# Reading an antibody interface on CutA

The target is CutA, the periplasmic divalent cation tolerance protein of Streptomyces lividans. The site spans acidic loops, strands bearing aromatic side chains, and neighboring helices. The binder is an antibody Fv.

Target sequence: MDHEIVIAQTTSDDEEQAKSLARGAVESKLAAGVHIDAPITAFYWWQGKVEAAQEWRISYMTSSDRLPALEAWLHERHPYDVPQWVTLPVTGGSEAYLSWVVDETRPQ

Starting Fv: VH: QVQLVESGGGVVQPGRSLRLSCAASGFTLSDSAMHWVRQAPGKGLEWVALIKRDPNYKYYSDSVKGRFTISRDNSKNTLYLQLKSLRPDDTAVYYCVGADSKHYSHMFDHWGQGTLVTVSS VL: DIQMTQSPSSLSASIGDRVTITCRASRHIRNKLNWYQHKPGRAPKLLIYEASKLDAGVPSRFSGSGSGTDFTFTISSLQPEDFATYYCQQSYDIKSAFGGGTKVDIK

Modelled complex:
């Protein structure tokens, strides 16, 4: 079984929404584990100005075969119009951990 | 500049259908989340529907879910609301609304003038 | 779904008066609360977003405060053009909702 492991990332400016987006993904077997970072400061252009905002970064540890389903699931529930969605390949890790990620992300 | 113009309102009997249109100028609909908001006579504002910039994501209030369909045609820069199985309590002025979209699809900063839908026997 | 309770439903005031309107959410919505002005025959106009931030071009006599579930909208000195209906709107959920409105009439 050839499943690559990926980290998918989004953000939310509300901690309770971030927790909901994390918990729901694990419950649905769309991610094996999810990290919510301590709050970060994001800078971006909005309405002709550079704005600063507090956000929570959400990092999903998942398998590549589940990534399309996770993306769709996230967009159905994320209140942002265009939520951040970026993916990072995992180029290595312990065999036991990576196998666990695959096992925990099998479709229900 | 920015102008949203609704059309397609009118008087119809219960159970009938209408399609509302919202033509945009000075504003590209595909760059924004788009909403419909309505106001029944003598009542407050009610959110009706949302289509995100990605048009696969559409959301409806419980009062219209299953009966109304939001859509847009980017080539015509036009937003639509298909109203089916109309009821007297769907009588309202319907507003086309654009939301400034960086973090929030729900901040309503561009409104059309509204089009009146009257549902009566 | 999050219900928004706005009070009062109407009030009468004189030019120069301080006007205060409240809005309560049925659940914690942090600062995801907007305020709109609506005059008959016109489209609604956004005044305040994120509970307290004035939209561009909105006069400074308008202000908002609050967080969590309890929010306040204030007009510091009522002007003739401010007689209108005012609405709060939560932007916390993807399915948004408005308060019932507050009609501000001349006394």
């Amino acid at each position: 079984m050839d499943h690559e492991i990926v980290i998918a990332q989004t953000t939310s400016d509300d901690e309770e929404q971030a927790k909901s987006l994390a918990r729901g993904a694990v419950e649905s077997k769309l991610a094996a584990g999810v990290h919510i970072d301590a709050p970060i400061t994001a800078f971006y252009w909005w309405q002709g100005k550079v704005e600063a905002a507090q956000e929570w970064r959400i990092s999903y540890m998942t398998s590549s075969d589940r990534l399309p389903a996770l993306e769709a699931w996230l967009h159905e529930r994320h209140p942002y119009d265009v939520p951040q969605w970026v993916t990072l390949p995992v180029t290595g890790g312990s065999e036991a951990y990576l196998s666990w990620v695959v096992d925990e992300t099998r479709p229900q | 500049q920015v102008q949203l113009v609704e059309s397609g309102g009118g008087v119809v009997q219960p159970g009938r259908s209408l399609r509302l249109s919202c033509a945009a100028s000075g504003f590209t609909l595909s760059d924004s989340a788009m909403h419909w908001v309505r106001q029944a006579p003598g009542k407050g504002l009610e959110w009706v529907a949302l289509i995100k910039r990605d048009p696969n994501y559409k959301y409806y209030s419980d009062s219209v879910k299953g009966r109304f369909t939001i859509s847009r045609d980017n080539s015509k820069n036009t937003l639509y609301l298909q109203l089916k199985s109309l009821r007297p309590d769907d009588t309202a002025v319907y507003y086309c609304v654009g939301a400034d979209s960086k973090h929030y699809s729900h901040m309503f900063d561009h409104w059309g003038q509204g089009t009146l839908v009257t549902v009566s026997s | 779904d999050i219900q928004m309770t706005q009070s009062p439903s109407s009030l009468s005031a004189s030019i120069g008066d301080r006007v205060t309107i409240t809005c309560r959410a049925s659940r914690h919505i942090r600062n995801k609360l907007n305020w709109y002005q609506h005059k008959p025959g016109r489209a609604p106009k956004l005044l305040i977003y994120e509970a307290s931030k004035l939209d561009a071009g909105v006069p400074s006599r308008f202000s908002g405060s609050g967080s969590g579930t309890d929010f306040t909208f204030t007009i510091s000195s009522l002007q003739p053009e401010d007689f209108a209906t005012y609405y709060c709107q939560q932007s916390y959920d993807i399915k948004s909702a408005f308060g019932g409105g507050t009609k501000v009439d001349i006394k």

Numbering runs sequentially along each chain, not by an antibody scheme. Nothing here is measured: the structures are computed, and each effect on binding is a prediction from a model's assessment of the interface. Every variant is built on and compared with the template, the best design so far.

## CDR-H3 and CDR-L1 around target D13

What does heavy-chain Y104W do in CDR-H3?

Prediction: The swap is tolerated, and the template stays. Tyrosine touches and hydrogen-bonds to target D13. Tryptophan loses the bond but spreads across target Y44, A53 and Y80, while heavy-chain H103 loses its contact with Y44. The gains and losses may cancel.

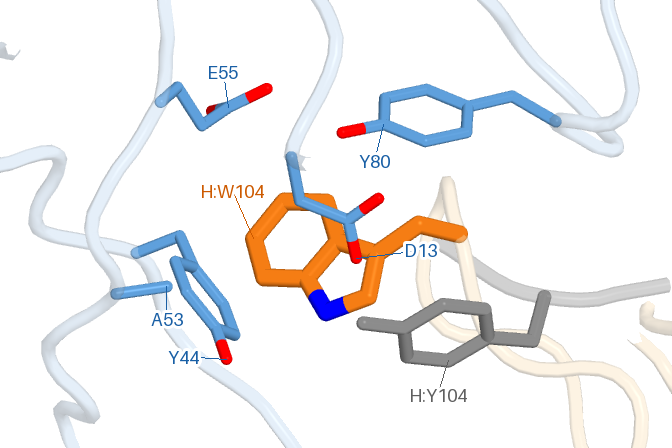
Heavy-chain Y104W beside target D13, Y44, A53 and Y80, with the old side chain gray, the new one orange and target residues blue. Throughout, dashed lines are the polar contacts of just the one model drawn; only those that persist from model to model count as bonds in the text.

How does light-chain R30N fare in CDR-L1?

Prediction: Affinity is higher, and this becomes the template. Arginine forms salt bridges with target D13 and D14 and bonds to the D13 backbone; asparagine simply hydrogen-bonds to D14. Meanwhile heavy-chain Y104 reaches target Y44, and heavy-chain H106 reaches target D81. Perhaps the shorter side chain lets CDR-H3 settle, outweighing the lost charge pairing.

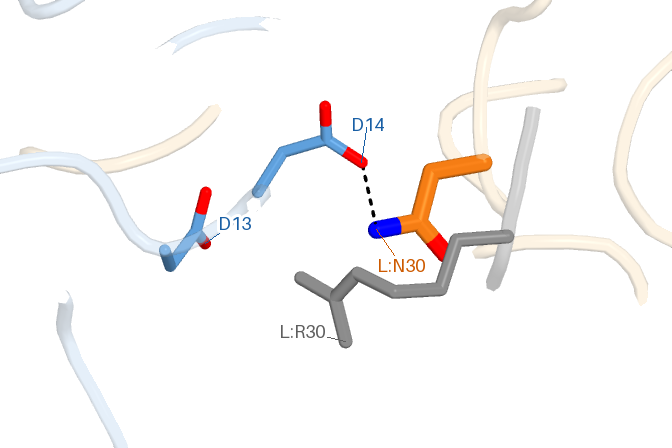
Light-chain R30N with target D13 and D14.

What happens with heavy-chain Y104R + S105P?

Prediction: The pair ranks higher, and both swaps are carried forward. In the template, tyrosine lies against target D13, Y44, E55 and Y80, bonding to E55. Arginine keeps Y80, forms a salt bridge with D13 and hydrogen-bonds to target Q17. Proline rests on Y80 and D81, where serine has no lasting contact, although heavy-chain H106 and M107 lose contacts. Charge pairing and a stiffer loop could each contribute.

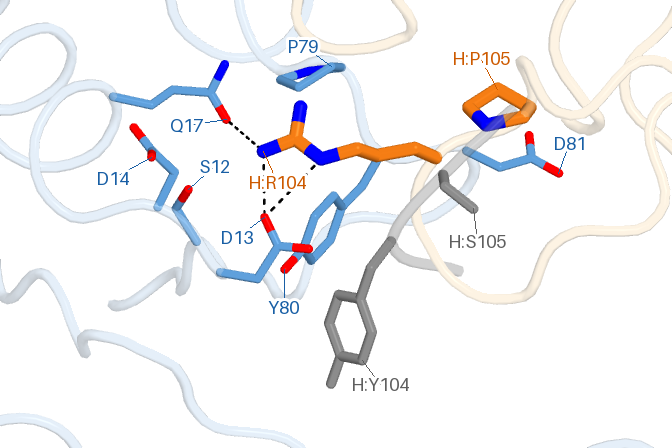
Heavy-chain Y104R + S105P near target D13, Q17, Y80 and D81.

## The rim at target H75 and D14

What comes of heavy-chain Y57L in CDR-H2?

Prediction: The variant ranks level with the template, which is retained. Leucine sits against target H75 just as tyrosine does, suggesting that this contact needs no aromatic ring.

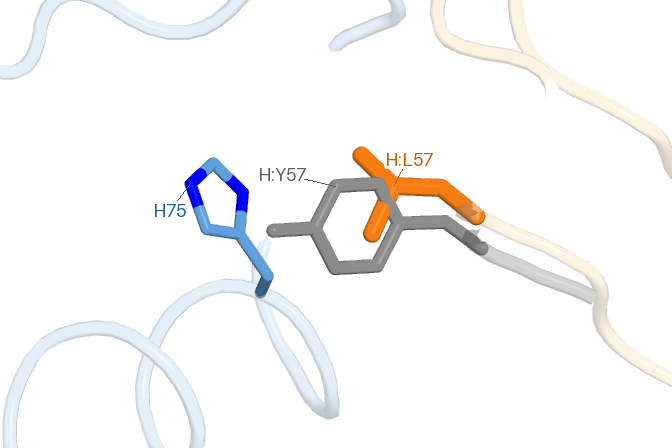
Heavy-chain Y57L next to target H75.

And heavy-chain A33L + light-chain Y92R?

Prediction: A large loss, so neither is kept. In CDR-H1, alanine only grazes target D81, whereas leucine presses against it and adds a backbone hydrogen bond. In CDR-L3, arginine trades tyrosine's packing on target D14 and bonds to D14 and Q17 for a salt bridge with D14. Heavy-chain D100 and K102 also lose contacts around target Y44, W46 and Q47. Extra bulk or the missing ring could be responsible.

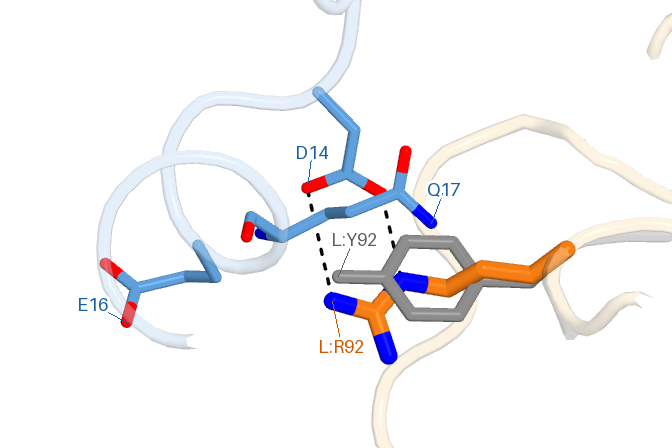
Light-chain Y92R with target D14, E16 and Q17.

Where does heavy-chain A33G + Y57F land?

Prediction: Affinity is about unchanged, and the template stands. Glycine makes a backbone hydrogen bond to target D81, which alanine scarcely reaches, and phenylalanine preserves the contact with target H75. Neither the methyl nor the hydroxyl appears essential here.

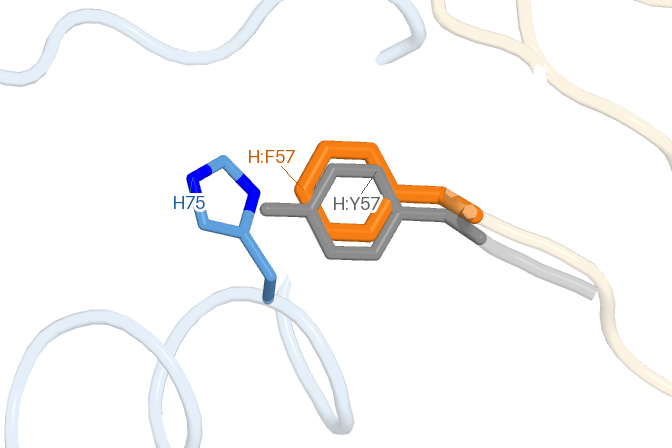
Heavy-chain Y57F against target H75.

## The aromatic patch at target Y44 and W46

What follows from heavy-chain S101G + H103F in CDR-H3?

Prediction: The pair is advantageous and becomes the template. Serine only brushes target W46, while glycine bonds to it through the backbone, and heavy-chain D100 and M107 also engage W46. Phenylalanine keeps histidine's packing on target Y44 and Y80 and its backbone bond with D81, adding contacts with D13, A53 and E55. Heavy-chain P105 leaves Y80. A flexible glycine and a more hydrophobic ring plausibly improve the fit, but their shares cannot be separated.

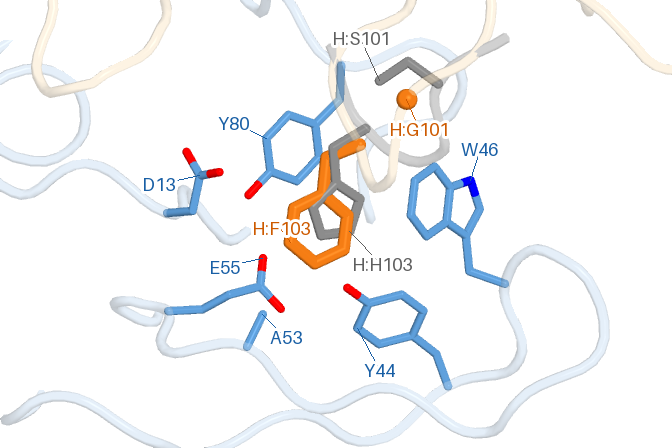
Heavy-chain S101G + H103F among target D13, Y44, W46, A53, E55 and Y80.

## The loop from target H78 to V82

What is the effect of heavy-chain K52N in CDR-H2?

Prediction: Affinity is much lower, and lysine stays. Lysine lies against target D81 and donates hydrogen bonds to the backbone of H78 and Y80. Asparagine makes only a glancing contact with target H75, and heavy-chain D100 loses target W46. The short, neutral side chain apparently cannot reach those backbone carbonyls.

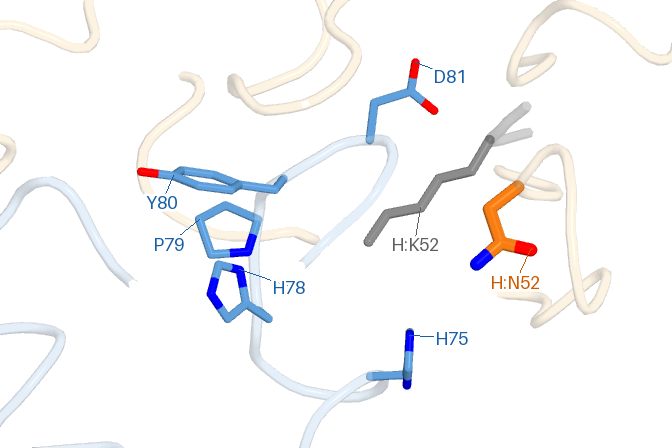
Heavy-chain K52N by target H75, H78, Y80 and D81.

How about heavy-chain K52V + light-chain D93W?

Prediction: This scores far below the template and is dropped. Valine touches target D81 but has no side-chain donor for H78 and Y80. In CDR-L3, tryptophan covers target Q17, S20, L21 and R77, where aspartate merely skims P79. Several CDR-H3 contacts with target W46 disappear. Given K52N, losing lysine is a likely cause; tryptophan's own effect is unresolved.

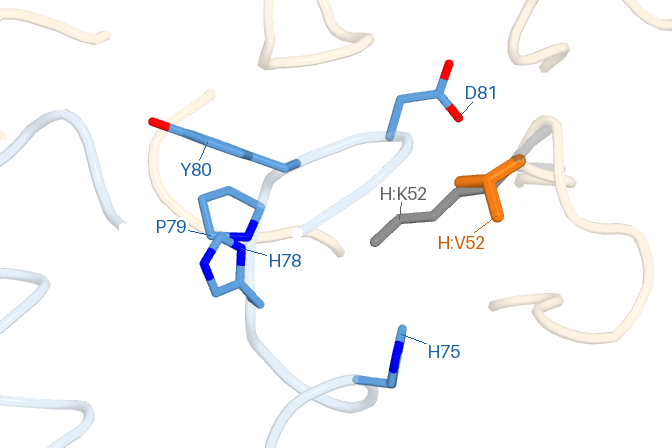
Heavy-chain K52V facing target H78, Y80 and D81.

What does heavy-chain P105I + light-chain N30S bring?

Prediction: The pair is severely damaging, and the template is unchanged. Isoleucine contacts target D81 as proline does, and serine keeps asparagine's bond to target D14 but not its packing. Heavy-chain D100 loses target W46, and heavy-chain Y57 loses a bond it now makes to target H75. The local changes hardly explain so large a drop; proline may help shape the loop.

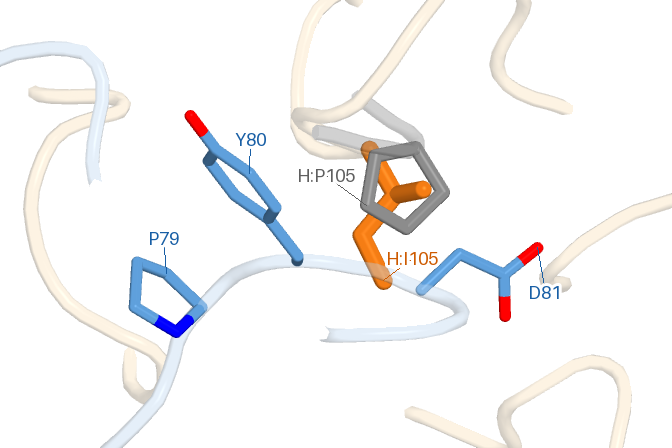
Heavy-chain P105I near target P79, Y80 and D81.

## Side chains facing target D13 and D81

What if heavy-chain R104Y + light-chain N30R restores these starting residues?

Prediction: The variant ranks lower and is set aside. Tyrosine hydrogen-bonds to target D13 and Q17 and lies against P79 and Y80, but cannot form arginine's salt bridge. Light-chain R30 pairs with D13 and D14, replacing asparagine's bond to D14, while CDR-H3 loses contacts with target W46. This suggests that where the positive charge comes from matters, though both swaps could contribute.

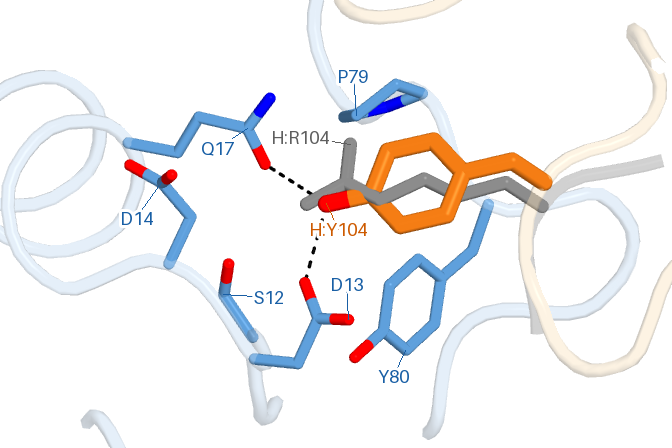
Heavy-chain R104Y with target D13, Q17, P79 and Y80.

How does CDR-H2 respond to heavy-chain R53K + Y59F?

Prediction: The pair is tolerated, without displacing the template. Lysine keeps arginine's backbone bond to target D81 and its packing on D81 and V82, but not the salt bridge. Phenylalanine gives up tyrosine's bond to the target H75 backbone and leans on E76 instead. These polar contacts seem dispensable in this combination.

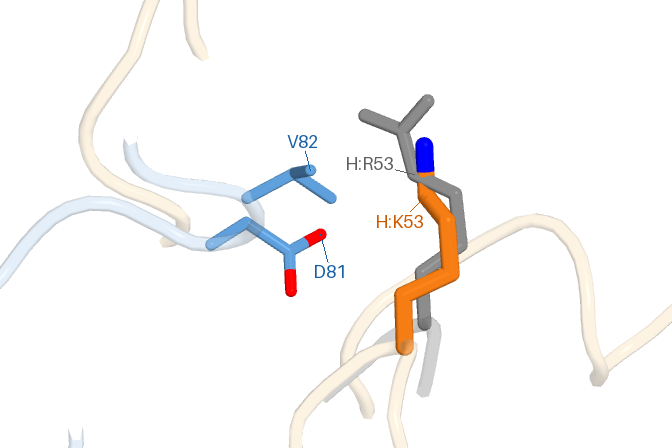
Heavy-chain R53K beside target D81 and V82.

What results from heavy-chain S32G + R104I?

Prediction: Affinity falls sharply, so both are discarded. In CDR-H1, serine and glycine alike are barely within reach of target D81. Isoleucine retains arginine's contact with target Y80 but loses the D13 salt bridge and the Q17 bond. That loss is the likelier cause, although glycine could loosen its own loop.

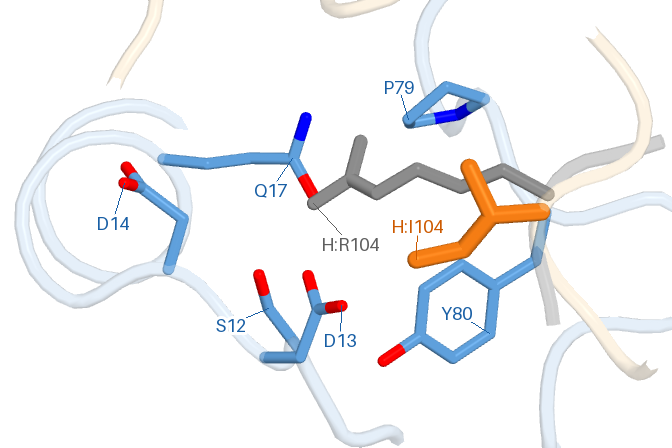
Heavy-chain R104I near target D13, Q17 and Y80.

## CDR-L3 and the neighboring heavy-chain loops

What does light-chain I94G change?

Prediction: The swap scores far below the template, so isoleucine remains. Its branched side chain nestles against target R77, H78 and P79, whereas glycine hardly meets P79. Some CDR-H3 packing on target Y44 and W46 goes too. Nonpolar bulk here probably helps seat the Fv.

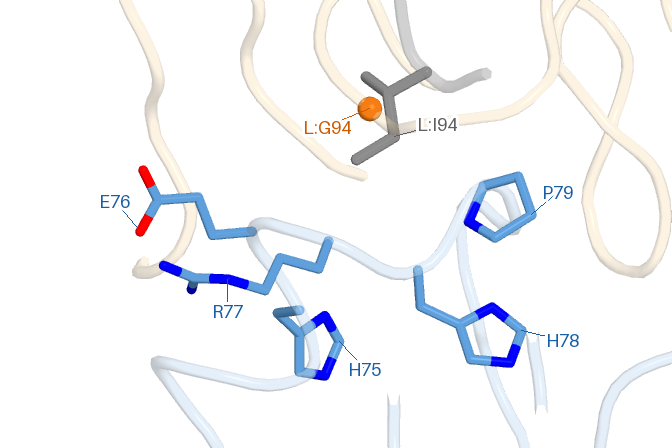
Light-chain I94G with target R77, H78 and P79.

How does light-chain Y92N compare?

Prediction: A clear loss, and it is not adopted. Tyrosine covers and hydrogen-bonds to target D14; asparagine only grazes D14 and P79. Light-chain H28 also loses its contacts with target D14 and E16. Either the ring or its hydroxyl could be what is missed.

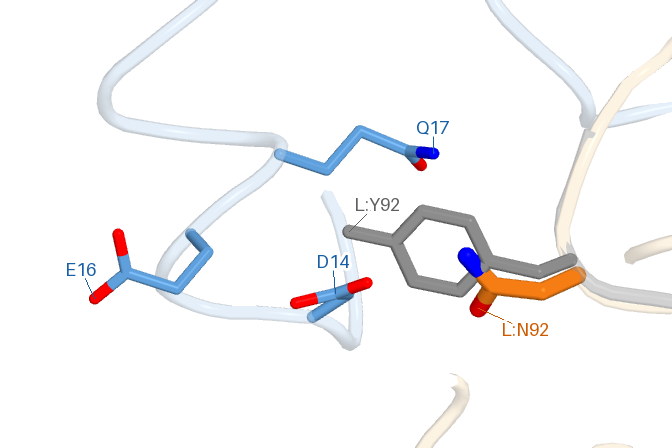
Light-chain Y92N by target D14, E16 and Q17.

What about heavy-chain Y57K + R104K?

Prediction: The pair ranks much lower, leaving the template in place. K57 touches target H75 without tyrosine's hydrogen bond. K104 bonds to target Y44, abandoning arginine's contacts with D13, Q17 and Y80, and heavy-chain D100 and G101 lose their bonds to target W46. Lysine may be a poor substitute for arginine's broad guanidinium group, but the new charge at position 57 could also be costly.

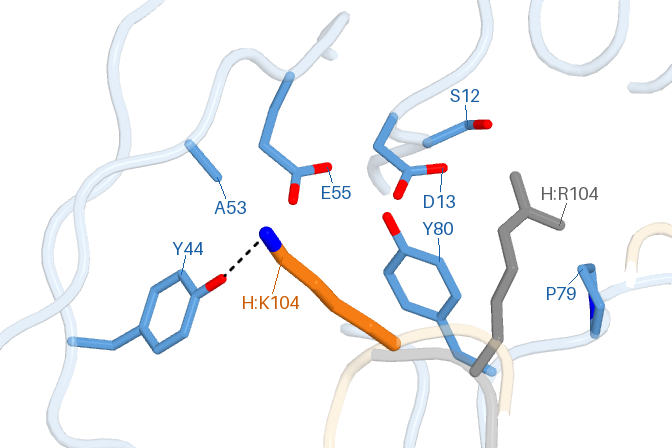
Heavy-chain R104K among target D13, Y44 and Y80.

Where does light-chain Y92F rank?

Prediction: It scores about the same, and the template holds. Phenylalanine loses the hydrogen bond to target D14 but lies against D14 and Q17. Alongside Y92N, this suggests that the ring matters more than the hydroxyl.

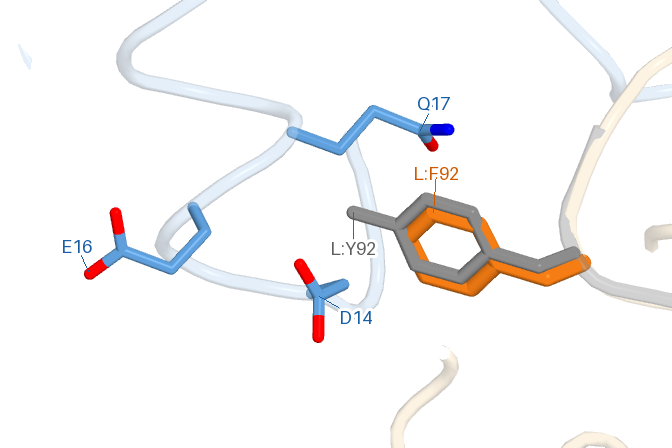
Light-chain Y92F against target D14 and Q17.

## The whole interface

The best design carries light-chain R30N and heavy-chain S101G + H103F + Y104R + S105P. It ranks far above the start in predicted affinity, and its interface is modelled with confidence.

Final Fv: VH: QVQLVESGGGVVQPGRSLRLSCAASGFTLSDSAMHWVRQAPGKGLEWVALIKRDPNYKYYSDSVKGRFTISRDNSKNTLYLQLKSLRPDDTAVYYCVGADGKFRPHMFDHWGQGTLVTVSS VL: DIQMTQSPSSLSASIGDRVTITCRASRHINNKLNWYQHKPGRAPKLLIYEASKLDAGVPSRFSGSGSGTDFTFTISSLQPEDFATYYCQQSYDIKSAFGGGTKVDIK

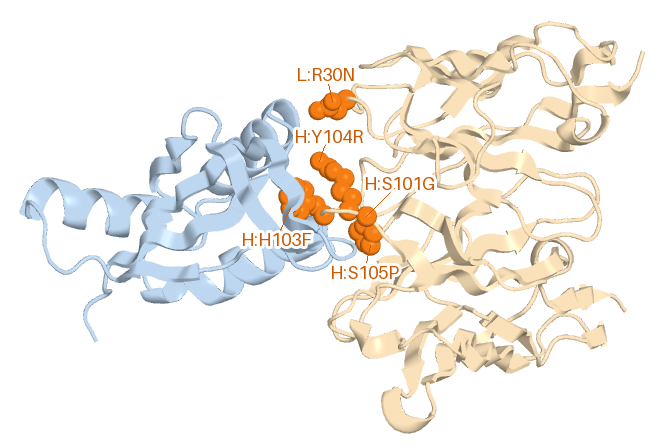
The final complex, with the target pale blue, the binder pale orange and side chains that differ from the start as orange spheres.

The predictions favor a long, positive donor at heavy-chain K52 for the backbone of target H78 and Y80, nonpolar bulk at light-chain I94 against target R77 to P79, and an aromatic ring at light-chain 92 over target D14. At light-chain 30, they prefer asparagine to arginine, despite the acidic surroundings.

In heavy-chain CDR-H3, they favor glycine at 101 beside target W46, phenylalanine at 103 on Y44 and Y80, arginine at 104 for D13 and Q17, and proline at 105 against D81. That evidence comes from paired swaps, so it supports the combination more firmly than any one residue.

Heavy-chain 53, 57 and 59 appear to allow conservative changes. The predictions argue against shortening heavy-chain K52, stripping the side chain from light-chain I94, removing the ring at light-chain 92, or assuming that another salt bridge will improve binding.